The target is a DUF1918 domain-containing protein from Nocardioidaceae.

Target sequence: MDNEPNVILRGGPADGEVRRLPELGEPMPYEDEGGGSITYFDTGETAEQAGVALRVYEPHRRPG

Starting antibody Fv, with VH and VL each numbered sequentially: VH: QVQLLQSGAELVRPGSSVKISCKASGYTFTNDEMHWVKQRPGQGLEWIGQINPDDGDTHYNGNFRDKATLTADKSSSTAYMHLSSLTSEDSAVYFCAREDDRTLSMAYWGQGTLVTVSA VL: DIQMTQSPASLSVSVGETVTITCRASENIRLLLIWYQQKQGKSPQLLVYAASRLADGVPSRFSGSGSGTQYSLKINSLQSEDFGSYYCQHDYDDPLTFGAGTKLEIK

Every structure and change in binding described here is a computer prediction rather than a laboratory observation.

## Trial 1: VL 31 and 96

Mutating VL from L to F at position 31 and from L to H at position 96 is predicted to diminish binding sharply. In the starting design, VL L31 rests against target D42, T43 and G44, and VL L96 against target R62. The variant cannot be placed reliably on the target, so its contacts are unknown. A rigid ring may fit poorly where leucine sat, but either mutation could be responsible. The starting design remains the current lead.

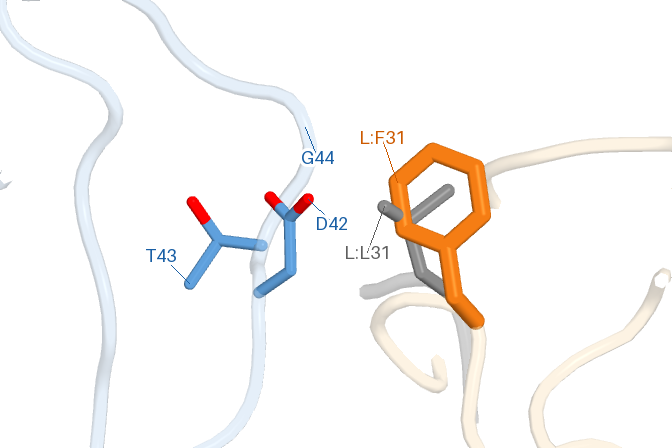
VL L to F at position 31 beside target D42, T43 and G44, with the old side chain gray, the new one orange and target residues blue. These views use one predicted model apiece and draw its polar contacts as dashes; a bond that most other predictions lack is treated as absent in the text.

## Trial 2: VL 30 and 32

With R to K at position 30 and L to Q at position 32, both in VL, the design outperforms the current lead in silico. VL K30 keeps the arginine's salt bridge to target E58 and its packing on T43, although it lies near the like charge of target R10. VL Q32 only grazes target F41 and H60, where leucine packed. These contacts do not explain the gain. Both mutations are carried forward in the new lead.

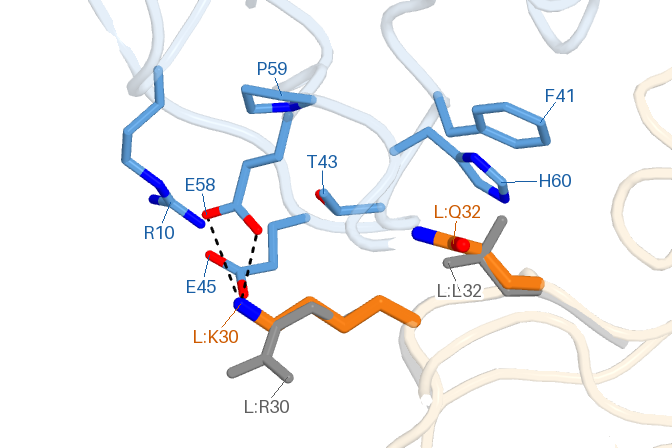
VL R to K at position 30 and L to Q at position 32, with target R10, F41, T43, E58 and H60.

## Trial 3: VH 50 and 101

VH takes Q to R at position 50 and D to E at position 101, and predicted affinity is lower. VH Q50 hydrogen bonds to target R62, whereas R50 presses a positive charge against it. VH 101 has no lasting target contact in either form. Target R62 gains salt bridges to VH E33 and E99 but loses VL D94 and L96, while VH H59 leaves target P63. This rearrangement may cost more than it returns, and neither mutation is kept.

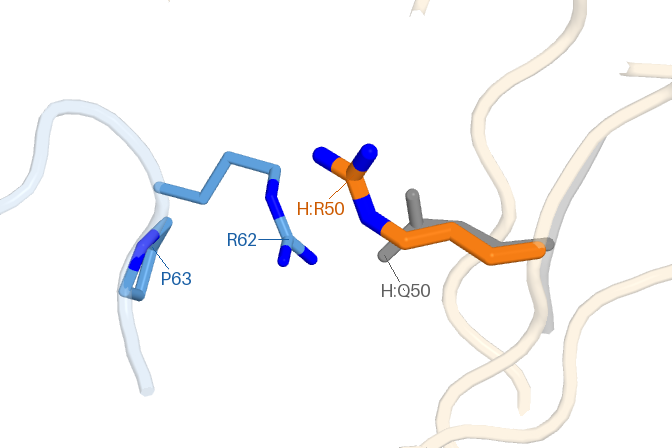
VH Q to R at position 50, with target R62 and P63.

## Trial 4: VL 30 and 92

The VL pair K to L at position 30 and Y to H at position 92 is far inferior by the score. In the current lead, VL K30 pairs with target E58 and VL Y92 lies against target R61. No dependable pose emerges for the variant. Leucine cannot form a salt bridge, which is a plausible cause, though the histidine may contribute. The lead is unchanged.

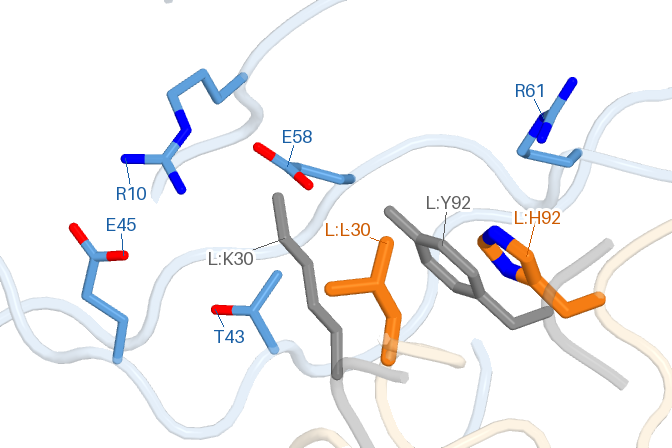
VL K to L at position 30 and Y to H at position 92, with target R10, T43, E58 and R61.

## Trial 5: VL 30 and 91

Combining K to R at position 30 with D to Y at position 91 in VL gives much lower predicted affinity. VL R30 makes the same contacts as lysine. VL Y91 packs on target F41 and H60 and keeps a backbone hydrogen bond to H60, but lacks the aspartate's side-chain hydrogen bond to H60 and salt bridge to target R62. VL Q32 gains a hydrogen bond to target H60, while VL A50 loses contact with target F41. The larger contact change is at VL 91, but its effect is not isolated. Both mutations are dropped.

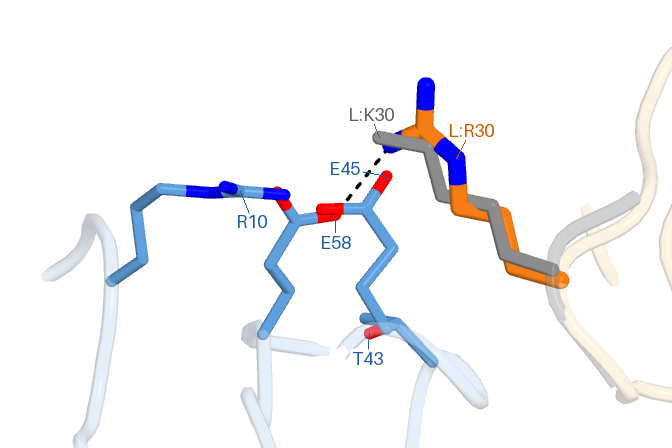
VL K to R at position 30, with target R10, T43, E45 and E58.

## Trial 6: VH 35 and VL 30

H to Y at position 35 of VH, with K to S at position 30 of VL, underperforms badly in silico. VH Y35 hydrogen bonds to target R62, which histidine hardly reached. The short, neutral VL S30 loses target E58 and T43 and merely brushes D42, and neighbouring VL L31 slips off target G44. The new hydrogen bond apparently cannot offset the loosened grip of CDR-L1. The current lead stands.

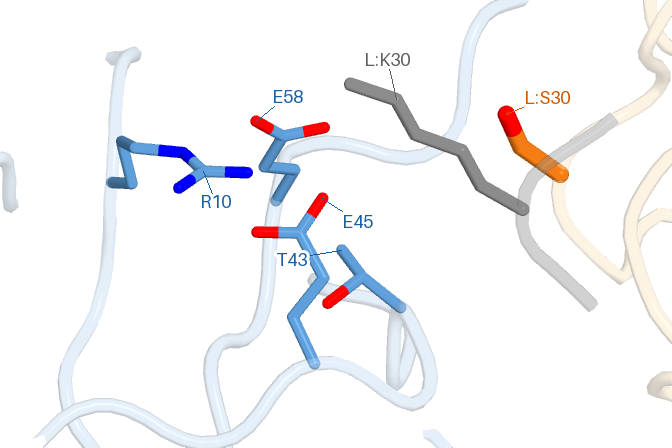
VL K to S at position 30, with target R10, T43, E45 and E58.

## Trial 7: VL 53 and 93

A large drop in binding is predicted for R to Y at position 53 plus D to E at position 93, both in VL. In the lead, VL R53 forms salt bridges with target E23 and E26, and VL D93 forms one with target R61. The variant has no trustworthy pose. Glutamate preserves the charge at VL 93, while tyrosine removes the charge facing an acidic loop, making VL 53 the likelier but unproven culprit. Neither is retained.

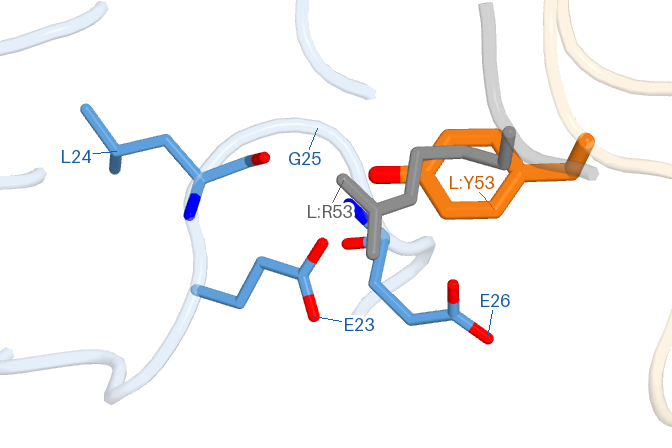
VL R to Y at position 53, with target E23, L24, G25 and E26.

## Trial 8: VL 53 and 91

When VL carries R to K at position 53 and D to Y at position 91, the design is inferior by the score. VL K53 keeps the salt bridge to target E23 and hydrogen bonds to the L24 backbone, but only packs against E26. VL Y91 again trades the aspartate's side-chain bonds for packing on target F41 and H60. VL A50 again loses target F41, and VL Y49 loses target P27. Both variants with Y91 fall short, suggesting that tyrosine fits poorly here. The lead stays the same.

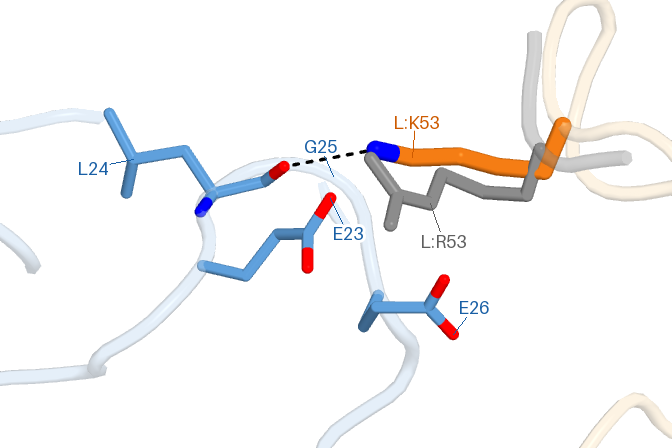
VL R to K at position 53, with target E23, L24, G25 and E26.

## Trial 9: VL 30 and 49

Predicted affinity is far lower after K to Y at position 30 and Y to T at position 49 in VL. Y49, a VL framework residue, hydrogen bonds to target E26 and packs on E26 and P27 in the lead. Threonine is probably too short to do this, and tyrosine at VL 30 offers target E58 no charge. With no reliable pose, these remain inferences. The pair is discarded.

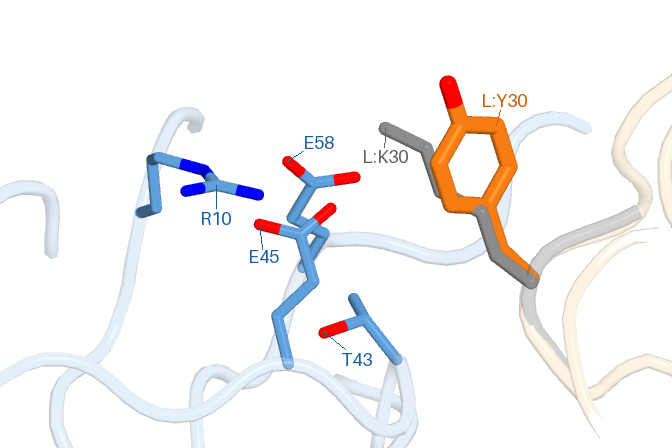
VL K to Y at position 30, laid onto the earlier design's pose, with target R10, T43, E45 and E58.

## Trial 10: VL 30 and 31

K to E at position 30 and L to Y at position 31, both in VL, are predicted to diminish binding greatly. The model again finds no convincing placement. Glutamate would face the like charge of target E58, and tyrosine would put a bulky ring where VL L31 meets target D42, T43 and G44. Either could disrupt the interface, and the current lead holds.

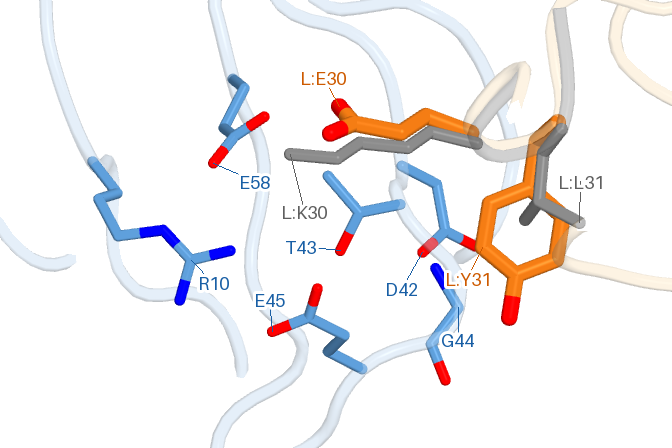
VL K to E at position 30 and L to Y at position 31, laid onto the earlier design's pose, with target D42, T43, G44 and E58.

## Trial 11: VH 50 and VL 92

The variant with Q to V at position 50 of VH and Y to F at position 92 of VL underperforms in silico. VH V50 cannot make glutamine's hydrogen bond to target R62. VL F92 only skims target R61 and R62, where tyrosine packed on R61, and VL D93 loses its salt bridge to target R61. Both mutations seem to loosen the hold on the target's tail without adding anything, and neither is kept.

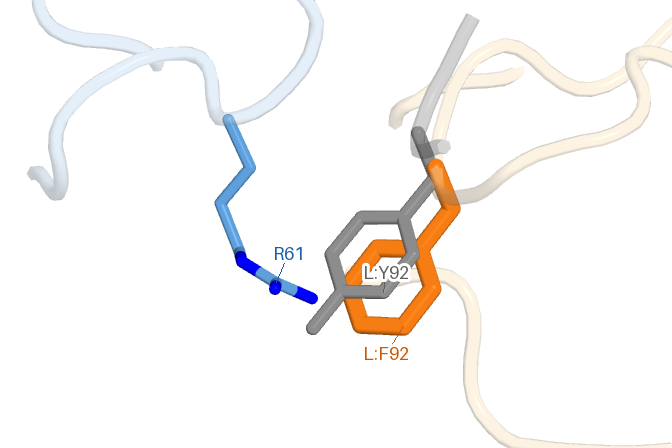
VL Y to F at position 92, with target R61.

## Trial 12: VH 102 and VL 31

R to S at position 102 of VH and L to Q at position 31 of VL lower predicted affinity. VH S102 gives up the salt bridge to target E26 and scarcely reaches P27. VL Q31 still packs on target T43 and G44 and adds a hydrogen bond to the G44 backbone, but loses D42. VH H59 and VL Y92 also lose their packing on target P63 and R61, respectively. The cost may be spread across these sites. The lead is retained.

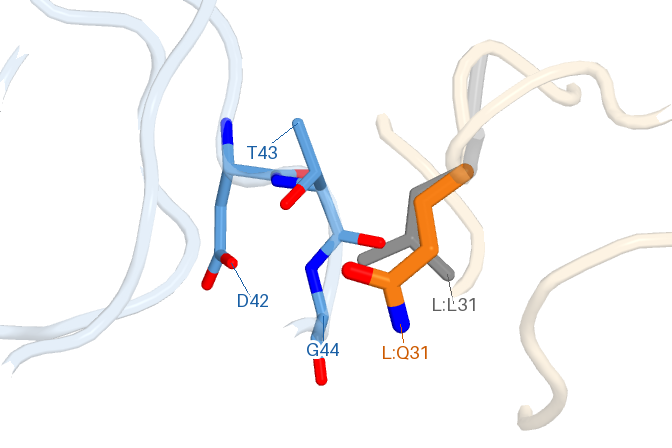
VL L to Q at position 31, with target D42, T43 and G44.

## Trial 13: VL 91 and 92

In VL, D to F at position 91 and Y to L at position 92 are predicted to boost binding. VL F91 packs on target H60, giving up the aspartate's hydrogen bonds and its salt bridge to target R62. VL L92 packs on target F41, whereas tyrosine lay against R61. VL K30 also reaches target F41, VH L104 reaches target P27, and VH D57 hydrogen bonds to the target G64 backbone. VH R102 loses its salt bridge to target E26, and VL A50 leaves target F41.

Nonpolar packing around target F41 and H60 appears to outweigh the lost polar bonds, so losing D91 is unlikely to explain the Y91 results by itself. The gain belongs to the pair, which enters the current lead.

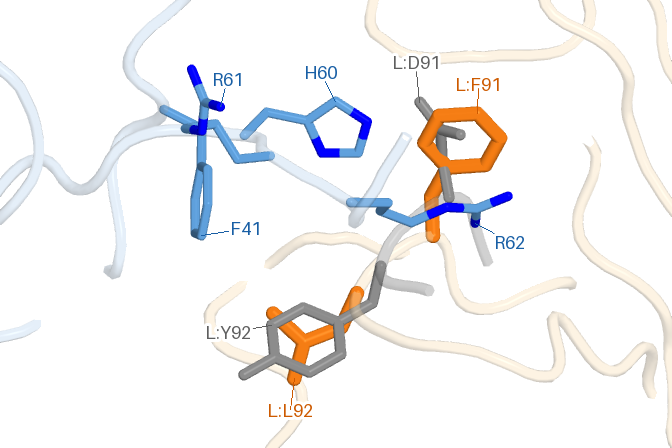
VL D to F at position 91 and Y to L at position 92, with target F41, H60, R61 and R62.

## Trial 14: VH 59 and VL 94

H to F at position 59 of VH, with D to W at position 94 of VL, leaves predicted affinity about the same. In the current lead, VL D94 no longer has a stable target contact, while W94 lies across target R61, R62 and P63. VH F59 loses the histidine's packing on target P63. The effects may cancel, or these contacts may matter little. Neither mutation is adopted.

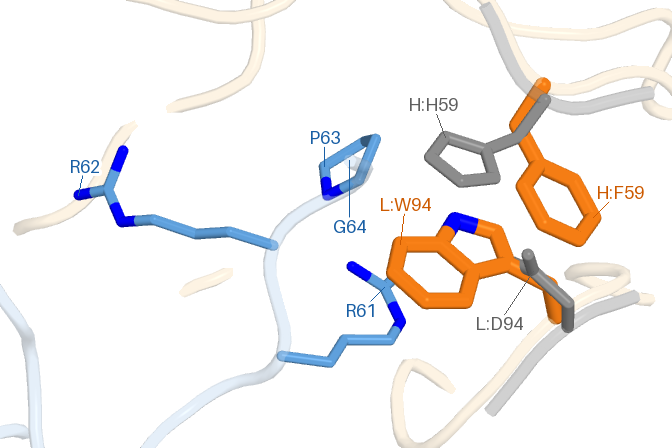
VL D to W at position 94 and VH H to F at position 59, with target R61, R62, P63 and G64.

## Trial 15: VH 50 and VL 53

Q to R at position 50 of VH, with R to K at position 53 of VL, is superior by the score. VH Q50 has no persistent contact in this lead, and R50 packs on target R61 despite their like charges. VL K53 reproduces the arginine's contacts with target E23 through E26. VH D57 and H59 lose target G64 and P63, respectively.

The contacts offer no clear reason for the gain. Each mutation appeared earlier in a variant with lower predicted affinity, with a different partner and background, so a losing pair need not condemn both members. Both are carried forward.

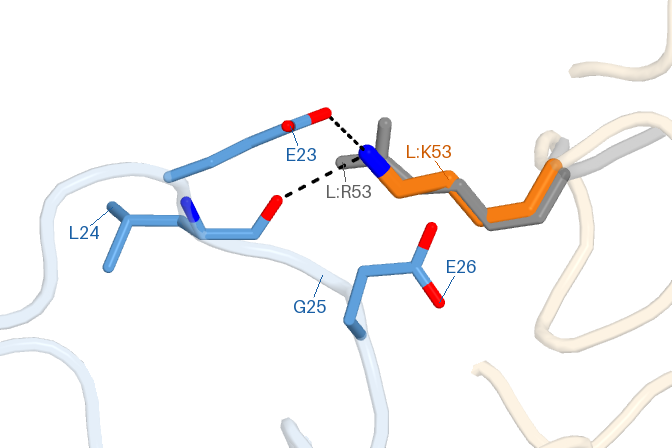
VL R to K at position 53, with target E23, L24, G25 and E26.

## The resulting design

The design from trial 15 is the best overall, far superior to the start by the score and with a confidently modelled interface. It carries Q to R at position 50 in VH. In VL it carries R to K at positions 30 and 53, L to Q at position 32, D to F at position 91 and Y to L at position 92.

Final sequence: VH: QVQLLQSGAELVRPGSSVKISCKASGYTFTNDEMHWVKQRPGQGLEWIGRINPDDGDTHYNGNFRDKATLTADKSSSTAYMHLSSLTSEDSAVYFCAREDDRTLSMAYWGQGTLVTVSA VL: DIQMTQSPASLSVSVGETVTITCRASENIKLQLIWYQQKQGKSPQLLVYAASKLADGVPSRFSGSGSGTQYSLKINSLQSEDFGSYYCQHFLDDPLTFGAGTKLEIK

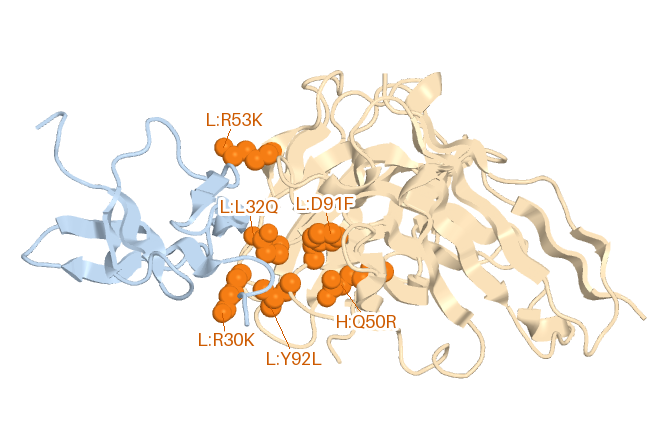
The whole final complex, with the target pale blue, the binder pale orange and side chains that differ from the start as orange spheres.

## What the target wants

The predictions favor nonpolar packing around target F41 and H60, supplied by VL F91, VL L92 and VH L104. Nearby, VL L31 covers target D42 through G44, and VL Q32 packs on target F41 and hydrogen bonds to the D42 backbone.

They also favor positive side chains on either side of this patch: lysine at VL 30 for target E58, and lysine or arginine at VL 53 for target E23. VL Y49 adds a ring and a hydroxyl against target E26 and P27. Contacts with the target's tail shift between designs and seem less dependable, with VH R50 and E99 meeting target R61 in the final model.

The predictions argue against a neutral or acidic residue at VL 30, an aromatic ring at VL 31, threonine at VL 49, and tyrosine at VL 53 or 91. Every mutation was tested in a pair, so these preferences are inferences, best supported where several trials agree, as at VL 30.